# Fitting a minibinder to an acidic, aromatic site

How can a small helical protein cover exposed aromatic rings while accommodating the acidic side chains around them? That is the problem posed by this site on a bacterial Imm33-like domain-containing protein.

Target sequence: MRSSKEVCLKFDVTPYPIDGGEKLGIAIETIGKLPINGMRLEPENGTCGWFIWCGEEFSEDDDFFKPLHVNHIGNYLPEIEPYLSLPPGFRFLIAGEYEDVWHDPELGSM

Starting design, an 81-residue minibinder: QKKKNLEEYFREYARRVFQRAIDLFRRPGRTLAGRAYFYAAVDTDYRKLRKHPELSERQRKRLRRIFRRELRRAKRELRRQ

The two are predicted to dock like this:
Amino acid sequence: MRSSKEVCLKFDVTPYPIDGGEKLGIAIETIGKLPINGMRLEPENGTCGWFIWCGEEFSEDDDFFKPLHVNHIGNYLPEIEPYLSLPPGFRFLIAGEYEDVWHDPELGSM
Amino acid sequence: QKKKNLEEYFREYARRVFQRAIDLFRRPGRTLAGRAYFYAAVDTDYRKLRKHPELSERQRKRLRRIFRRELRRAKRELRRQ
Repeated sequence: MRSSKEVCLKFDVTPYPIDGGEKLGIAIETIGKLPINGMRLEPENGTCGWFIWCGEEFSEDDDFFKPLHVNHIGNYLPEIEPYLSLPPGFRFLIAGEYEDVWHDPELGSM
Repeated sequence: QKKKNLEEYFREYARRVFQRAIDLFRRPGRTLAGRAYFYAAVDTDYRKLRKHPELSERQRKRLRRIFRRELRRAKRELRRQ
């Protein structure tokens, strides 16, 4: 399994610290679908900034993204763990061997 | 004639995508940041259209340009609050 250090080296970024007690947003009911989407917004109080959903569909439901402590992600979607140290502004799409990681400067400002 | 129709279709599609995304950003009562819903909605709809099998690479580039323009317009609208 690739480490977060290896992913950050591949994409030429300094790892951004993440704490297992922080929360991320994850669309739990989409787990099992592909691709796995991730985007990291600026962290806020108690959040690491990650939002994760799976598949090609999105739900407008107010509870689509549910909070999950980072240290529990291995029980739900361990495939994303190597990517979680990518800094805010980064996005990924993964599906088996397929991997697309990029910086999206538009994520930083609204 | 065909070019005009397709570019108009892309622009109309993008406008609907971003109006929905703005509405999602503004919904009260969400437990997590509205920005995530905005970007997830835009991304999902953009990818659905981009992967349409009849689009040429030139048309995909035009679609991307239109979406980037409409994204900037939507962000300006949100900042005017």

All structures and binding outcomes here are computed estimates, with no measurement behind them. Each trial alters the parent, meaning the best design so far.

## Trial 1: F to I at position 38, R to E at position 79

Q: True or false: relative to the parent, these substitutions are predicted to favor binding.

A: False; they are predicted to disfavor it. Binder F38 (helix 2) and R79 (helix 3) both rest against target M110. I38 only grazes it and E79 has no lasting partner, so poorer coverage of the methionine may be the cost.

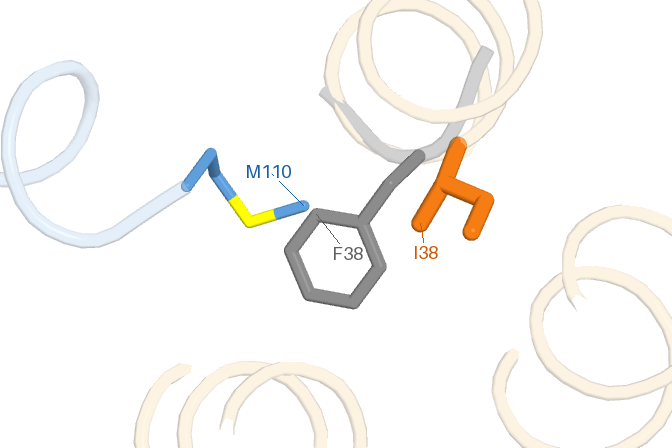
F to I at position 38 near target M110, with the old side chain gray, the new one orange and target residues blue. Dashes in these pictures mark polar contacts in a single prediction; the text follows the consensus of the predictions, so the two can differ.

## Trial 2: A to G at position 40

Q: Where does this variant land relative to the parent?

A: Far below it, by prediction. Binder A40, in helix 2, nestles against target W53, F58 and F65. Glycine yields no reliable complex, perhaps because it removes a well-fitted methyl group and loosens the helix.

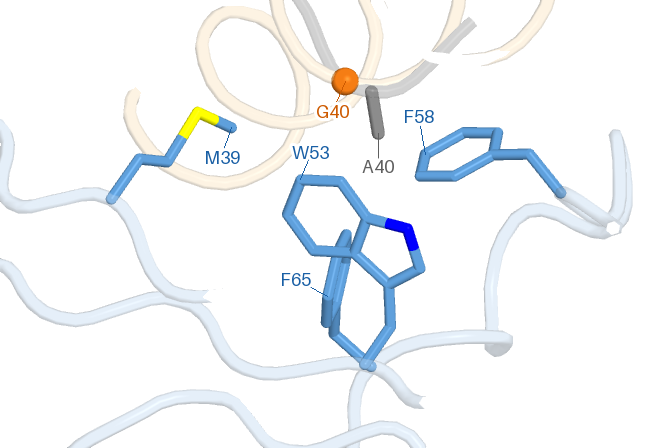
A to G at position 40, with target W53, F58 and F65.

## Trial 3: L to A at position 24

Q: In which direction does this substitution shift predicted affinity?

A: Sharply downward. From helix 1, binder L24 reaches target F58 and E60. With alanine the binding mode becomes uncertain; it is probably too short to cover the ring.

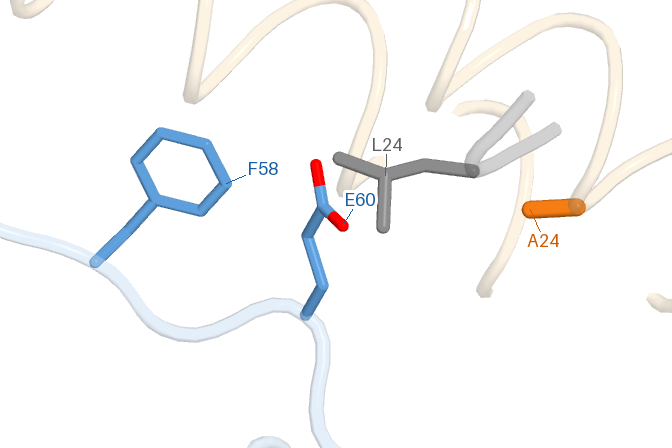
L to A at position 24, with target F58 and E60.

## Trial 4: Y to V at position 39, K to Y at position 48

Q: How does this variant compare with the parent?

A: It is expected to underperform badly. In helix 2, binder Y39 lies among target M39, L41, E106, L107 and M110 and hydrogen-bonds to the E106 backbone, while binder K48 pairs with target E57. No dependable arrangement emerges, and either loss could be responsible.

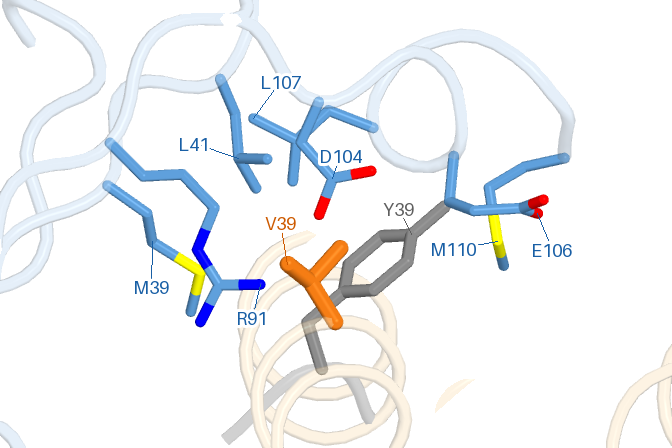
Y to V at position 39, with target M39, L41, E106, L107 and M110.

## Trial 5: Y to R at position 37

Q: True or false: this substitution is predicted to favor binding.

A: True. Binder Y37, in helix 2, contacts target F58, F64 and F65 and hydrogen-bonds to the nearby backbone. Arginine keeps F58, F65 and the backbone bond to target D62, and also leans against D62. Its charge plausibly suits this acidic loop. The R37 variant becomes the parent.

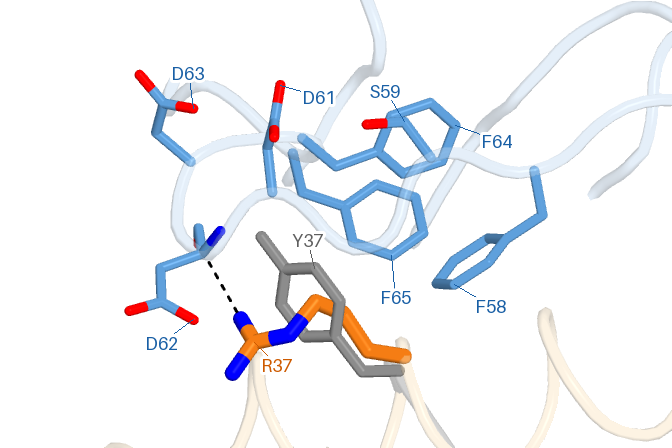
Y to R at position 37, with target F58, D62, F64 and F65.

## Trial 6: A to S at position 33, R to K at position 47

Q: Where does this helix 2 variant land?

A: Below the parent, as modelled. Binder residue 33 only skims the target either way. K47 keeps arginine's hydrogen bond to target N37 and no longer crowds the positive target R91, but loses target L93. That lost packing may matter, though neither substitution is tested alone.

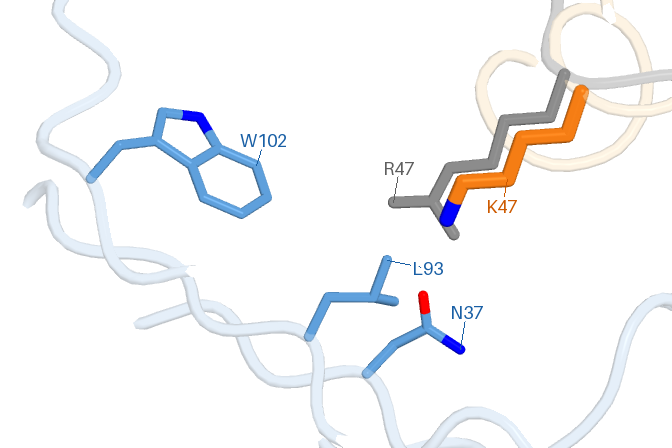
R to K at position 47, with target N37 and L93.

## Trial 7: A to E at position 41, K to R at position 51

Q: Which way does predicted affinity move?

A: Steeply downward. Both helix 2 positions keep their target partners, F58 for 41 and E56 for 51, but binder L24 loses target F58 and E60. A larger, acidic side chain may fit poorly here.

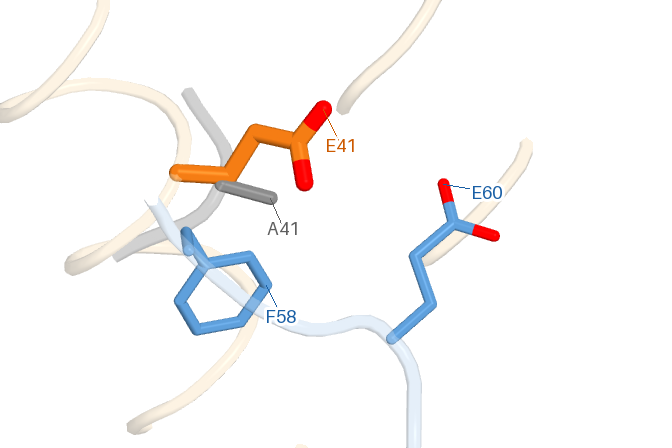
A to E at position 41, with target F58 and E60.

## Trial 8: R to I at position 37, A to Y at position 40

Q: How does this pair fare against the parent?

A: It probably underperforms by far. Binder I37 retains only target F65, giving up F58 and D62. Binder Y40 adds aromatic contacts and bonds to the backbone of target E57 and S59. More contacts need not mean a better fit: crowding or the lost charge could outweigh them.

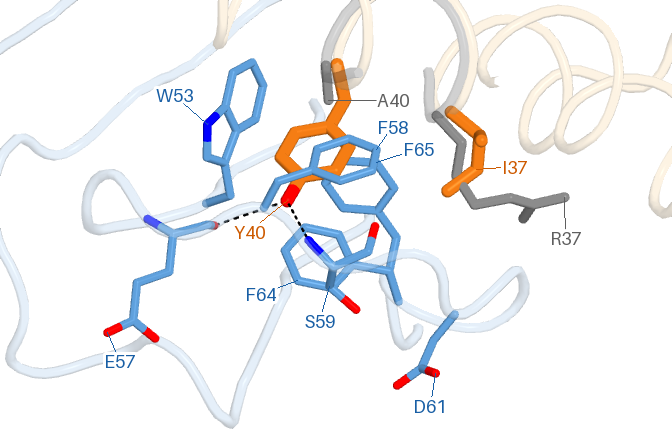
R to I at position 37 and A to Y at position 40, with target W53, F58 and F65.

## Trial 9: Y to K at position 39

Q: True or false: this substitution is predicted to favor binding.

A: False; it is predicted to disfavor binding strongly. Binder Y39 contacts target M39, E106, L107 and M110, whereas lysine produces no trustworthy complex. This lone substitution suggests that the largely nonpolar pocket needs the ring.

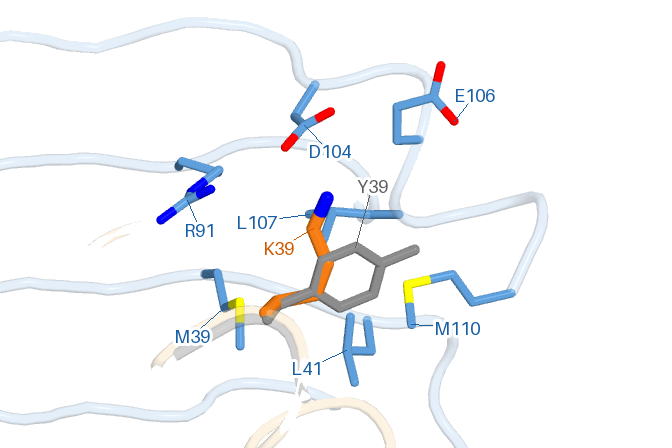
Y to K at position 39, with target M39, E106, L107 and M110.

## Trial 10: R to F at position 27

Q: Where does this variant land?

A: Far below the parent in the prediction. Binder R27, in a loop, forms a salt bridge with target D62 and bonds to the backbone of target E60. Phenylalanine can do neither and finds no stable contact, which likely explains the drop.

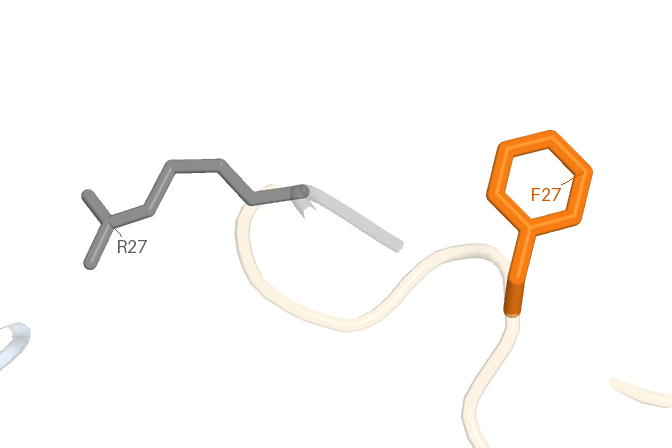
R to F at position 27, with the old binder overlaid on the new pose and no target residue near enough to draw.

## Trial 11: R to E at position 20, Y to D at position 39

Q: In which direction does affinity likely shift?

A: It likely drops steeply. Binder R20, in helix 1, pairs with target E60, and binder Y39 occupies its pocket. The variant has no convincing placement. Both new acids could repel nearby target glutamates, and the ring is gone again.

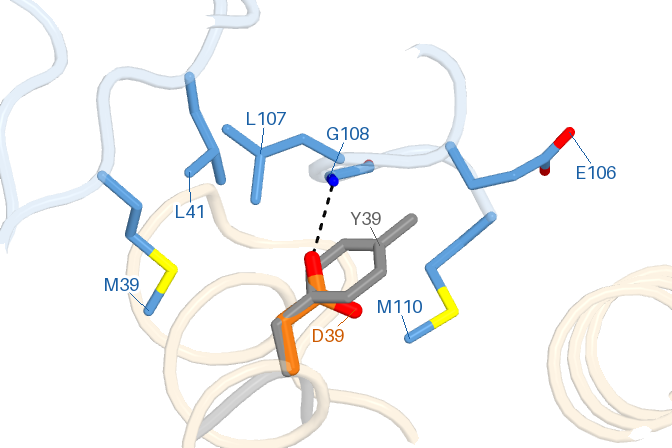
Y to D at position 39, with target M39, L41, E106 and L107.

## Trial 12: L to I at position 71

Q: How does this substitution affect the binder?

A: It probably leaves it far behind the parent. Binder L71, in helix 3, touches target E106; isoleucine merely brushes target M110. Binder L24 and R27 also lose contacts, so branching near the backbone may disturb how the helices sit.

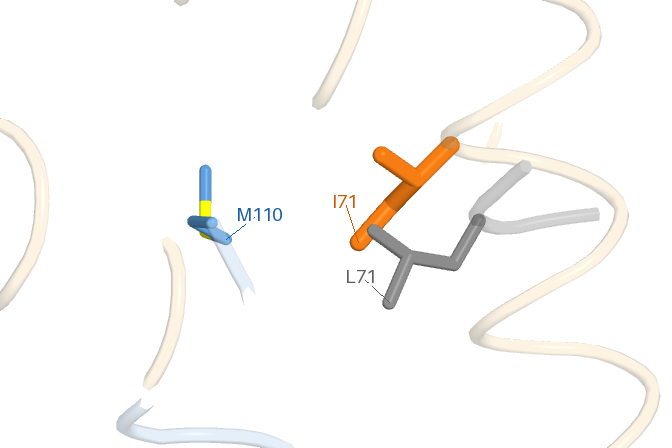
L to I at position 71 near target M110, with the old binder overlaid on the new pose.

## Trial 13: R to Y at position 79

Q: True or false: this substitution is predicted to favor binding.

A: False; the predicted loss is large. Tyrosine engages target M110 more than this parent's arginine does, but binder F25 loses M110 and binder R27 lets go of target E60 and D62. The ring may shift the whole binder.

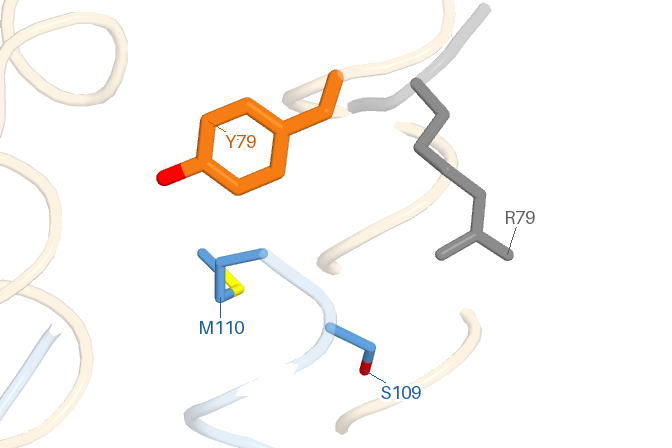
R to Y at position 79, with target S109 and M110.

## Trial 14: R to K at position 72

Q: Where does this variant land?

A: On par, by prediction, and the parent stays. Binder R72, in helix 3, forms a salt bridge with target E106, which lysine scarcely reaches. That bridge appears dispensable.

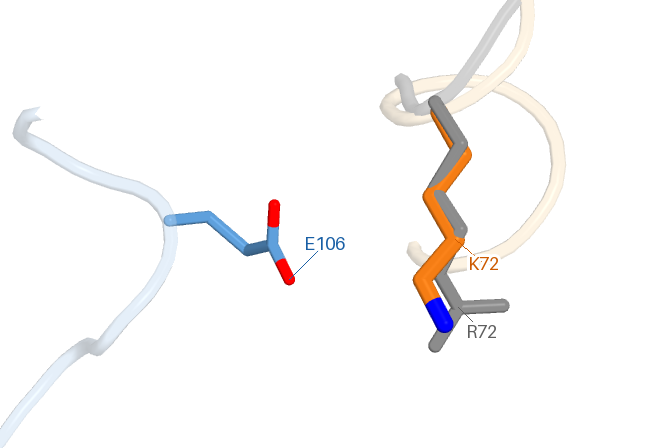
R to K at position 72, with target E106.

## Trial 15: A to H at position 41

Q: Which way does predicted affinity shift?

A: Far downward. Histidine still meets target F58, but binder L24 loses that ring, as in trial 7, and binder R27 loses its bonds. Position 41 seems to have little spare room.

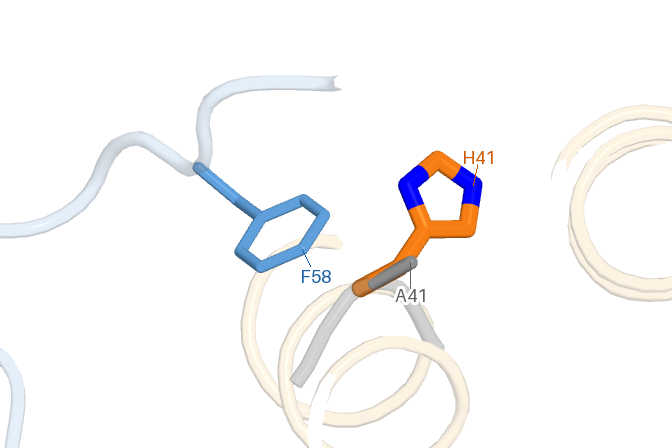
A to H at position 41, with target F58.

## Trial 16: R to D at position 35, R to N at position 72

Q: How does this pair compare with the parent?

A: It is expected to do far worse. Binder R35, in helix 2, lies along target L41 and M110, which aspartate hardly reaches. Binder N72 drops the bridge to target E106. Trial 14 tolerates losing that bridge, so suspicion falls on position 35, although positive charge goes from both.

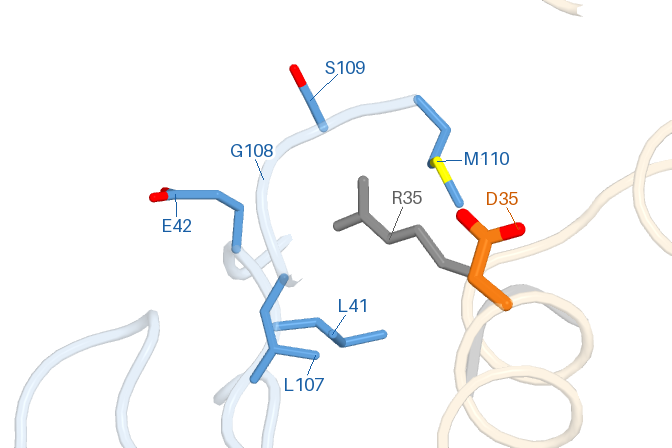
R to D at position 35, with target L41 and M110.

## Trial 17: R to I at position 20, R to K at position 79

Q: True or false: these substitutions are predicted to favor binding.

A: False; the prediction is much worse, with no settled binding mode. Binder I20 cannot form arginine's salt bridge with target E60, while binder R79 only grazes target M110. The bridge is the likelier loss, but the effects are not separated.

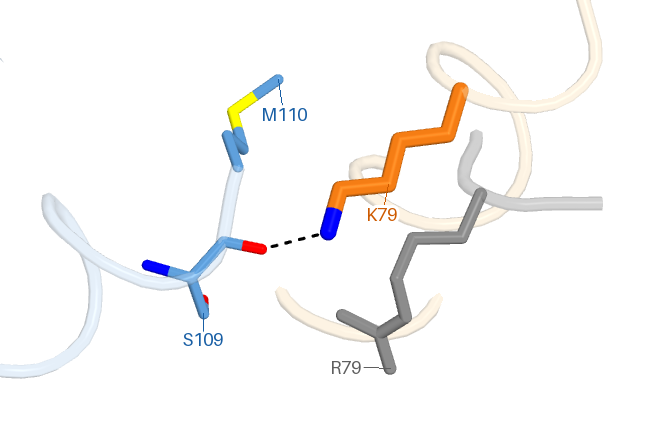
R to K at position 79, with target S109 and M110.

## Trial 18: R to L at position 35

Q: Where does this variant land?

A: Far below the parent, as computed. Leucine keeps target L41 but loses target M110, as does binder Y39. Arginine's reach, and perhaps its charge, seem to matter.

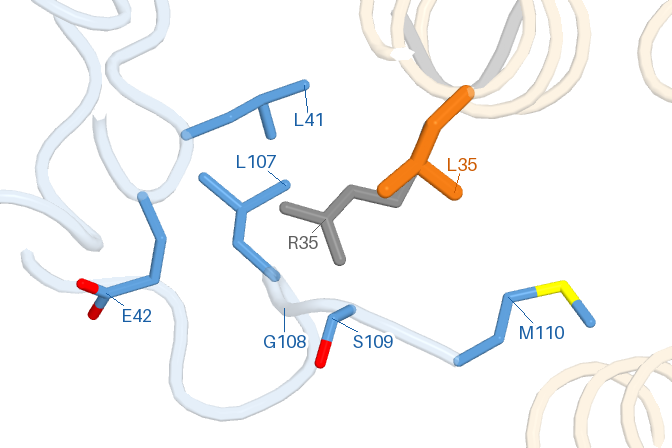
R to L at position 35, with target L41 and M110.

## Trial 19: A to F at position 33, L to M at position 71

Q: In which direction does affinity likely shift?

A: Upward; it likely rises. Binder A33 just skims target F51 and F65, whereas phenylalanine settles against both and target G25. Binder M71 keeps leucine's contact with target E106, while binder R37 retains only target F58. The added aromatic packing is a plausible cause, though neither substitution is isolated. Both are kept.

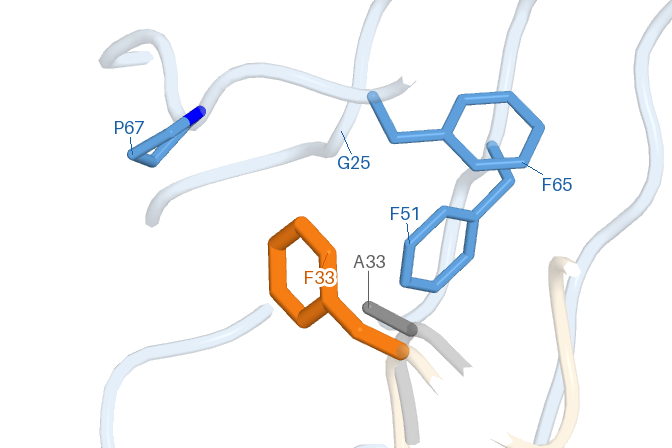
A to F at position 33, with target G25, F51 and F65.

## What this target wants

The best design carries Y to R at position 37, A to F at position 33 and L to M at position 71, and is predicted to bind far better than the start.

Final sequence: QKKKNLEEYFREYARRVFQRAIDLFRRPGRTLFGRARFYAAVDTDYRKLRKHPELSERQRKRLRRIFRREMRRAKRELRRQ

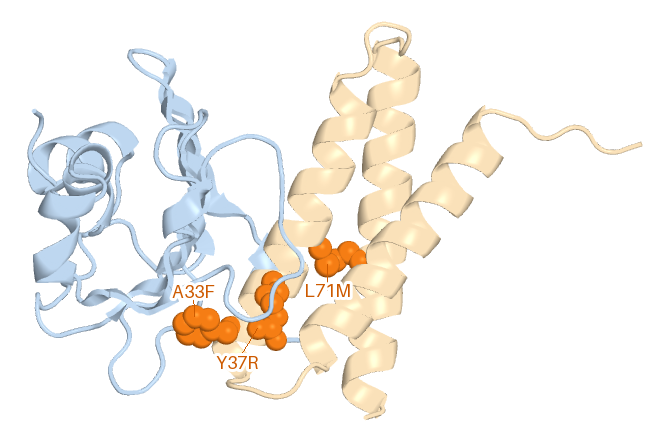
The final complex, target pale blue and binder pale orange, with side chains that differ from the start as orange spheres.

The predictions favor a closely fitted nonpolar center: binder Y39 in the pocket around target M39 and L107, alanines at 40 and 41 against the target's aromatic rings, and binder L24 over target F58. They also favor F33 on target F51 and F65, at least together with M71.

Around that center, they favor arginine at binder positions 27 and 37 near the acidic loop, at 35 along target L41 and M110, and, less certainly, at 20. Position 72 accepts lysine.

They disfavor losing the ring at 39, shrinking 24 or 40, enlarging 41, replacing R27 or R35 with nonpolar residues, and placing isoleucine at 71 or tyrosine at 79.